Engineer: The surface this nanobody covers on its target, a DUF3168 domain-containing protein, is a helix face with the strands and loops beside it.

Target: MSFDAKGELLTGLKANTHLVTLCTGGFHNRRAKDVNAYPRVVYTEINNSDDEFADNVAISSEVRFQLSVFTDTSSVSKETPIAKEVDEVMKELGYSRYSSIDLYEEDNQVFHKSMRYIKTFN

Starting nanobody: EVQLVESGGGLVQPGGSLTLSCAASGFTFSSYIMAWYRQAPGKKRELVAFISTSGNTNYMDSVKGRFTISRDNAKNSVYLQMNSLRAEDTAVYYCAALHEEVDLDSWGQGTLVTVSS

Computed backbone of the complex, before any changes:
Amino acid sequence: MSFDAKGELLTGLKANTHLVTLCTGGFHNRRAKDVNAYPRVVYTEINNSDDEFADNVAISSEVRFQLSVFTDTSSVSKETPIAKEVDEVMKELGYSRYSSIDLYEEDNQVFHKSMRYIKTFN
Amino acid sequence: EVQLVESGGGLVQPGGSLTLSCAASGFTFSSYIMAWYRQAPGKKRELVAFISTSGNTNYMDSVKGRFTISRDNAKNSVYLQMNSLRAEDTAVYYCAALHEEVDLDSWGQGTLVTVSS
């Protein structure tokens, strides 16, 4: 299994200069602590232990990530461009997107595009 | 203040070797992934290699077997040994420090590597 999957992801995101320019709030594992910076991307590795309902066979040749684009009212126009660049990075790293969900937090006026990716090895 | 200073670039003939160095300051070096990127004129920046906090390495396919990344936490330095250099390796090389929770938005001026006869 690639112990370095998060490192590969983070280094890949930072290679895309257009994405880095758009995403002024940066890239964060699991969550951004009290950061009010928008737009931002949060990445989280999804292990089988977090979503284990199917396929507990020892096929440990998969890596799954959620990449979440967070924008506020002033930056929401950047959501789609950021998502396109994230998708390009993930494709270059060998991931396939299998989910995309748009969410809106009304109380805080935060837009959230949640995308999920899977990569298989071997 | 976070600083990353690349050095060691120059003009070299195809098949030659260079060692790039990156001196880091202003952060806890041992807690960061260190990476080398390169960018040729008119091309996108690309990841060359990275080395994790535990010393695990990763390389782009075109440099595997020719380049070696290493780090010296006591000297706050990361290195890129480049062997069997080719014309396509010509680029400005940048080092970067990456952390899962703290985004350092700092890039140095880079160091130019030119492979030409």

What holds them together?

Analyst: Numbering sequentially along each chain, binder Y37, L47, F50 and L98 gather around target T11, while acidic CDR3 residues reach target K14, N29 and K33. All structures and binding changes here are computed, not measured.

Engineer: What does L98F do in the binder's CDR3?

Analyst: It ranks better and becomes the reference, the design to build on. Like leucine, phenylalanine rests against target L10, T11 and K14. Binder D105 gains a salt bridge to K14, and a backbone hydrogen bond with target N29 passes from binder E100 to E101, so the benefit may come from the loop resettling.

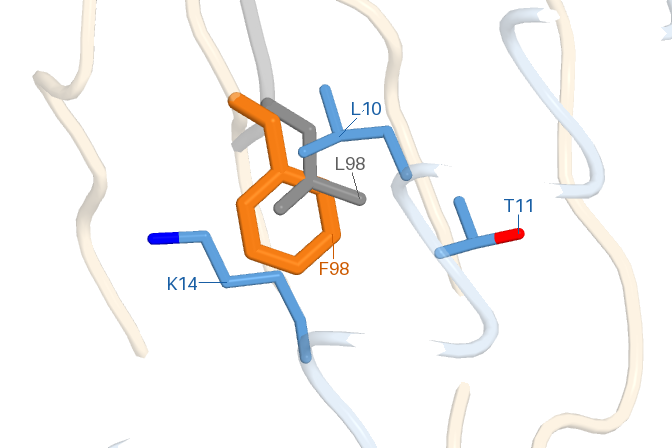
L98F beside target L10, T11 and K14, with the old side chain gray, the new one orange and target residues blue. Here and below, any dashes link polar atoms that lie close in one sampled model; the text counts only contacts that most of the models share.

Engineer: And A35I/F50I, in CDR1 and CDR2?

Analyst: That mutant ranks far worse. Binder A35 grazes target T11, and F50 covers target D4, G7, E8 and T11. With both replaced, the nanobody cannot be placed reliably. Crowding at 35 or losing the flat ring could be responsible.

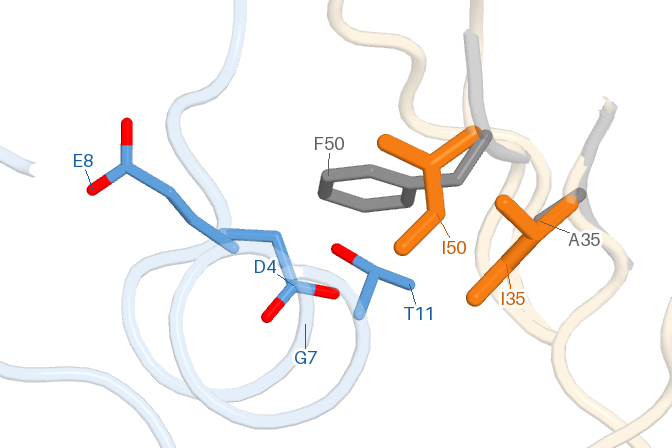
A35I/F50I laid onto the reference pose, near target D4, G7, E8 and T11.

Engineer: How about V102K in CDR3?

Analyst: It scores below the reference. Valine leans on target K33, whereas lysine finds no lasting partner, and binder E101 loses its backbone bond to target N29. A positive charge may be unwelcome so near K33.

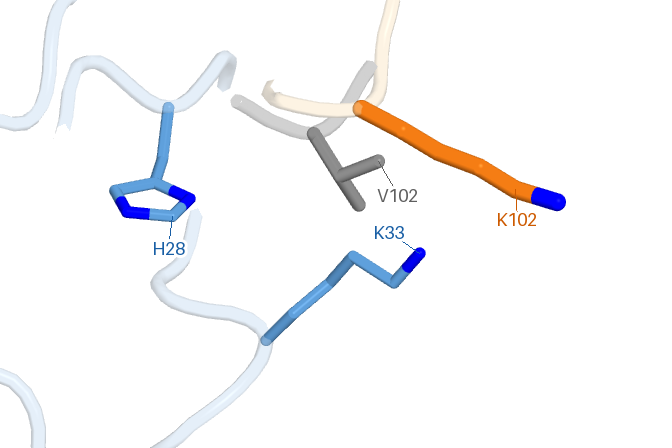
V102K with target H28 and K33.

Engineer: What happens with N56Y/F98L?

Analyst: It comes out ahead and is the new reference. In CDR2, asparagine touches target S2, while tyrosine lies against target F3 and D4. Position 98 returns to leucine with the same helix partners. Only N56Y now differs from the start, so it earns the credit, plausibly because its ring buries more surface.

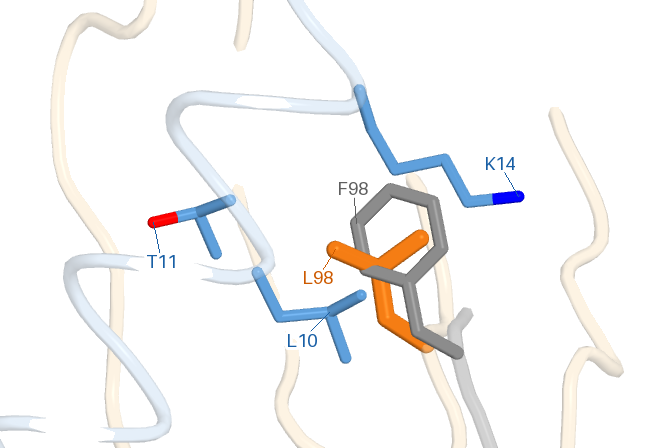
F98L against target L10, T11 and K14.

Engineer: Where does N58H/V102Q land?

Analyst: About level, so the reference stays. Binder N58 hydrogen-bonds to target E8, which histidine only brushes. Binder V102 now just grazes target F27, and glutamine holds no consistent contact. Neither original contact seems decisive, though the edits could offset each other.

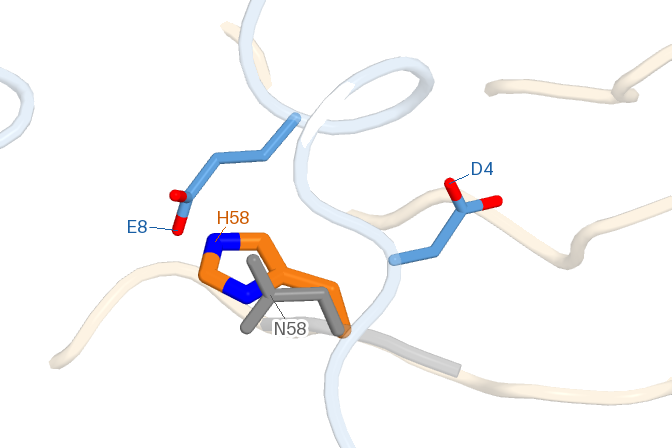
N58H near target D4 and E8.

Engineer: And L98G/D103N, both in CDR3?

Analyst: A large predicted loss. Binder L98 lies on the helix, while D103 forms a salt bridge with target K14, nestles against G26 and F27, and hydrogen-bonds to the F27 backbone. The mutant has no dependable placement. It gives up hydrophobic bulk and a charge together, so either may matter.

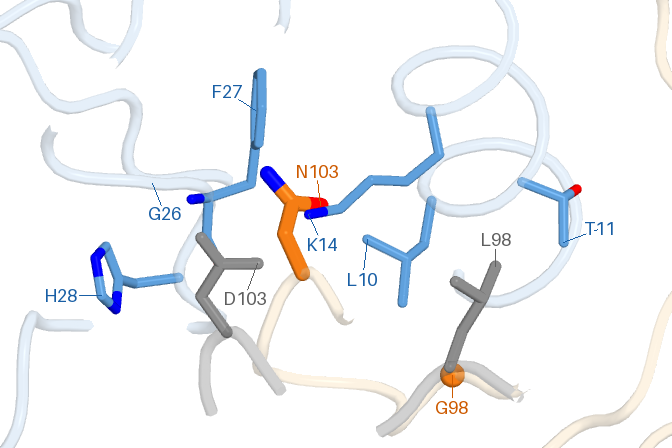
L98G/D103N superimposed on the reference pose, with target L10, T11, K14, G26 and F27.

Engineer: What does E101L change?

Analyst: It scores far below the reference. This CDR3 glutamate hydrogen-bonds to target N29 and pairs with target R30. Leucine can do neither and merely skims N29, suggesting that this patch needs a polar, preferably acidic, partner.

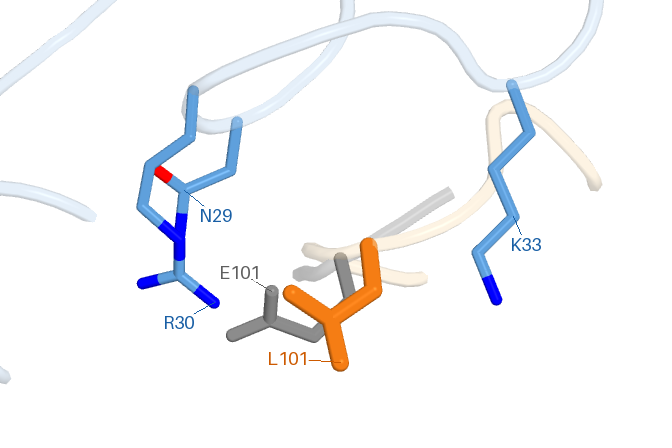
E101L beside target N29, R30 and K33.

Engineer: How does L98I/D103E fare?

Analyst: It comes out far behind. Isoleucine keeps leucine's helix partners, but glutamate loses the target K14 salt bridge and F27 backbone bond, only brushing G26, F27 and H28. The hydrogen bond to target N29 also shifts from binder E101 to E100. The longer acid may overshoot its site, although isoleucine could contribute.

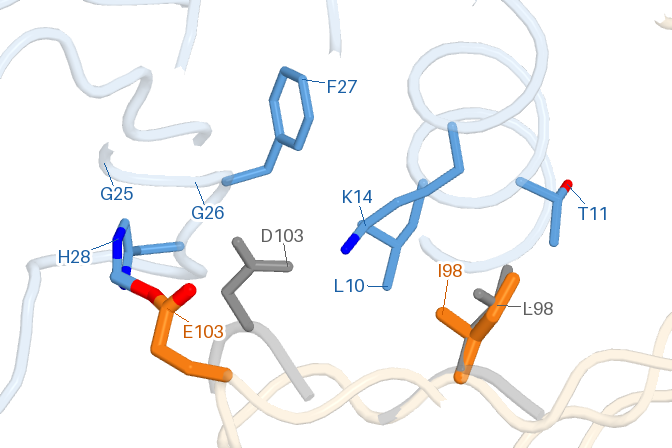
L98I/D103E among target L10, T11, K14, G26, F27 and H28.

Engineer: And D103L?

Analyst: It ranks far worse. Leucine has a similar shape to aspartate but cannot pair with target K14 or bond to the F27 backbone, and no trustworthy arrangement emerges. This single edit points to the importance of the carboxylate.

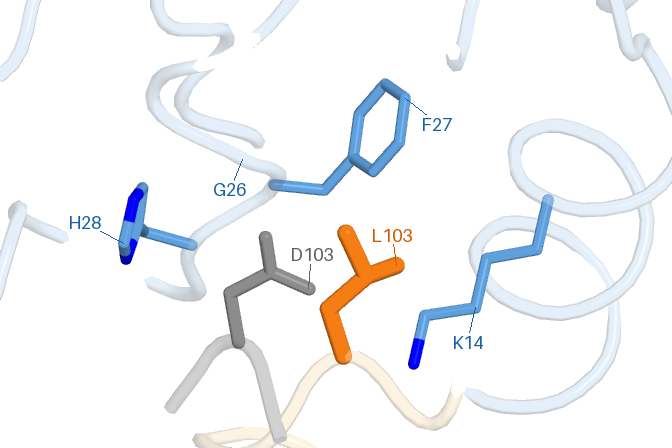
D103L with target K14, G26, F27 and H28.

Engineer: What about D103Y?

Analyst: The predicted loss is large. Tyrosine still lies against target G26 and F27, but without aspartate's salt bridge or hydrogen bond. Target K14 also loses binder D105, gaining a bond to the binder's L104 backbone instead. Packing apparently cannot replace the charge pairing.

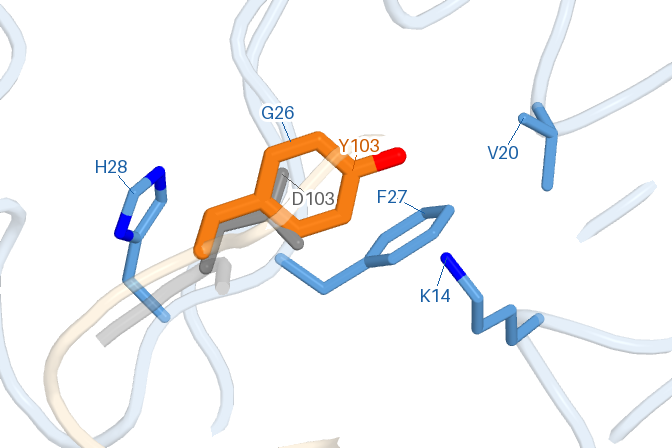
D103Y near target K14, V20, G26, F27 and H28.

Engineer: What comes of Y56N/H99N?

Analyst: It falls far behind in the prediction. Binder Y56 covers target F3 and D4, H99 in CDR3 scarcely reaches target L10, and the mutant cannot be positioned with confidence. Y56N alone would restore the starting design, which has a defined interface, so H99 may matter too, perhaps by shaping its loop.

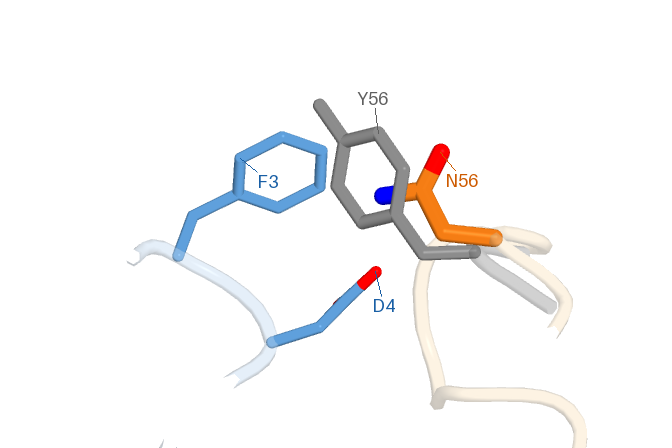
Y56N beside target F3 and D4.

Engineer: And E100D in CDR3?

Analyst: It scores far below the reference. The backbone of binder E100 bonds to target Y43. Aspartate instead engages target N29 through packing and hydrogen bonds, while binder E101 loses its own bond there. That trade may be unfavorable, but the contacts do not explain so large a drop.

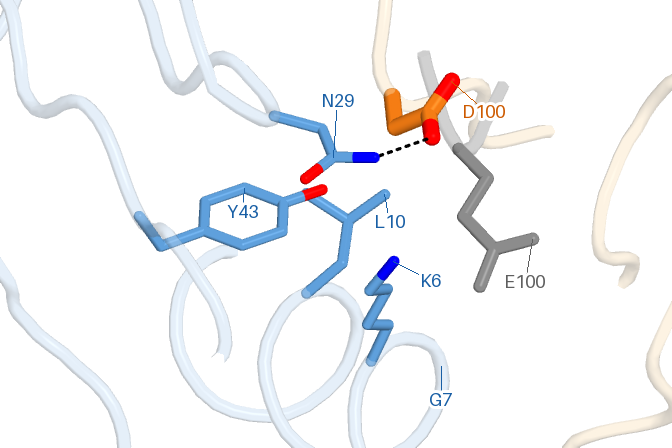
E100D with target K6, G7, L10, N29 and Y43.

Engineer: How does F50R do in CDR2?

Analyst: It ranks far worse. Phenylalanine spreads over target G7, E8 and T11, whereas arginine leaves the binding arrangement unresolved. Glycine exposes a flat spot on the helix, which probably suits a ring better than a flexible, charged chain.

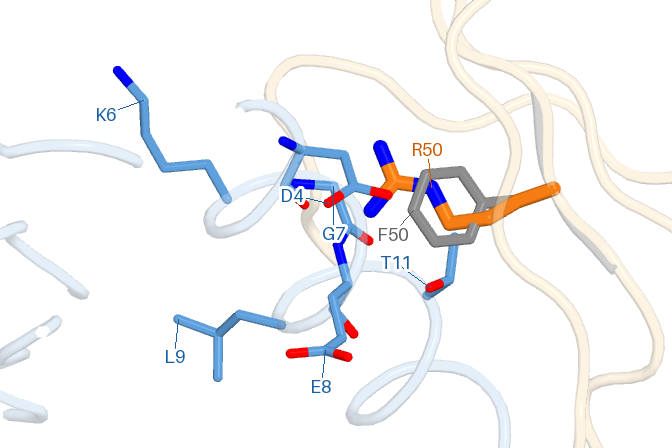
F50R overlaid on the reference pose, by target D4, K6, G7, E8 and T11.

Engineer: What about E100Q/D103Y?

Analyst: A large predicted loss again. The original residues link to target Y43, K14, G26 and F27, and the mutant has no reliable placement. D103Y already ranks far worse alone, so this says little about glutamine by itself.

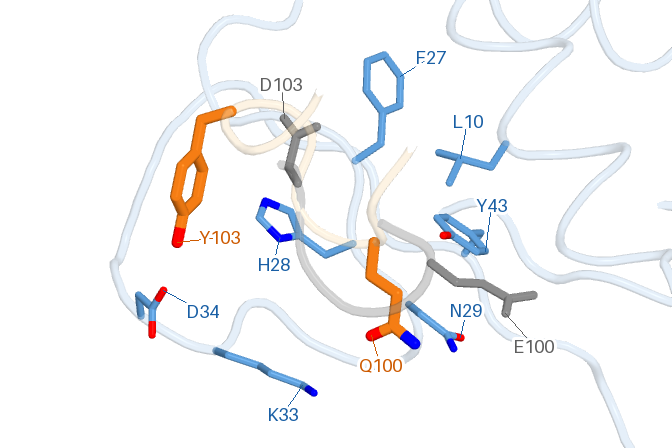
E100Q/D103Y laid onto the reference pose, near target F27, H28, N29 and Y43.

Engineer: And L98I/D105G?

Analyst: It comes out far behind. Binder L98 sits against the helix and D105 pairs with target K14, but the mutant's contacts are too uncertain to read. Glycine removes a charge and may loosen CDR3, while isoleucine branches closer to the backbone. Neither edit is isolated.

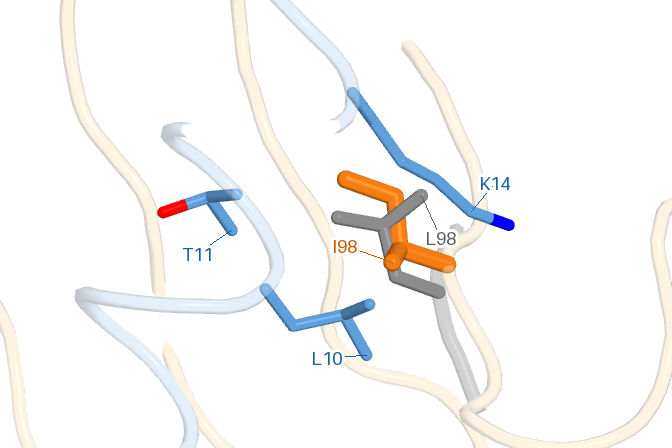
L98I against target L10, T11 and K14.

Engineer: Where does A35Q/E100T land?

Analyst: It scores far below the reference. Binder A35 lightly touches target T11, and the E100 backbone bonds to target Y43. No convincing complex emerges for the mutant, so crowding by glutamine or loop distortion by threonine remains conjecture.

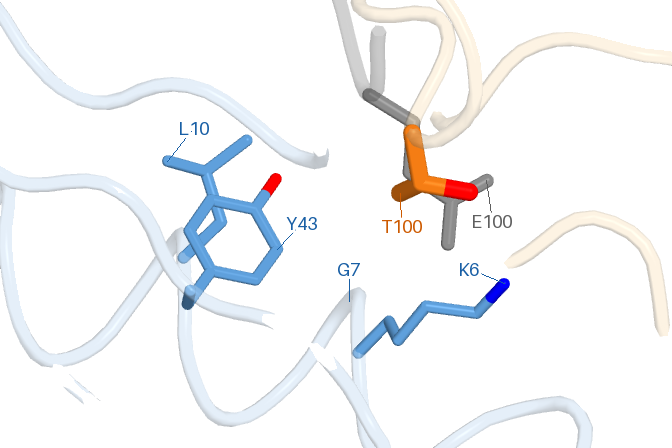
E100T with target K6, G7, L10 and Y43.

Engineer: Which design is best overall?

Analyst: The one carrying only N56Y. It ranks far better than the start, with a moderately confident predicted interface.

Final nanobody: EVQLVESGGGLVQPGGSLTLSCAASGFTFSSYIMAWYRQAPGKKRELVAFISTSGYTNYMDSVKGRFTISRDNAKNSVYLQMNSLRAEDTAVYYCAALHEEVDLDSWGQGTLVTVSS

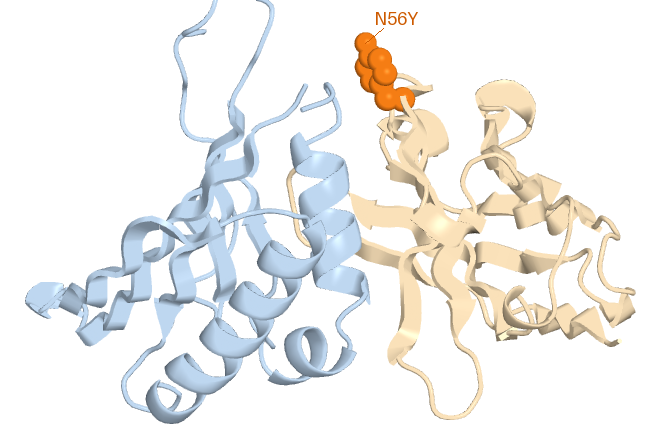
The whole final complex, target pale blue and binder pale orange, with the N56Y side chain as orange spheres.

Engineer: So what does this target want from a binder?

Analyst: The predictions favor hydrophobic cover around target T11, supplied by binder Y37, L47, F50 and L98, and extended to target F3 and D4 by tyrosine at 56. Position 98 also accepts phenylalanine, while the framework contacts are untested.

In CDR3, they favor precisely placed acids: aspartate at 103 for target K14 and the F27 backbone, glutamate at 101 for target N29 and R30, and glutamate over aspartate at 100. Binder D105 probably helps at K14 too. They disfavor arginine at 50, lysine at 102, and hydrophobic or aromatic replacements like those tried at 101 and 103.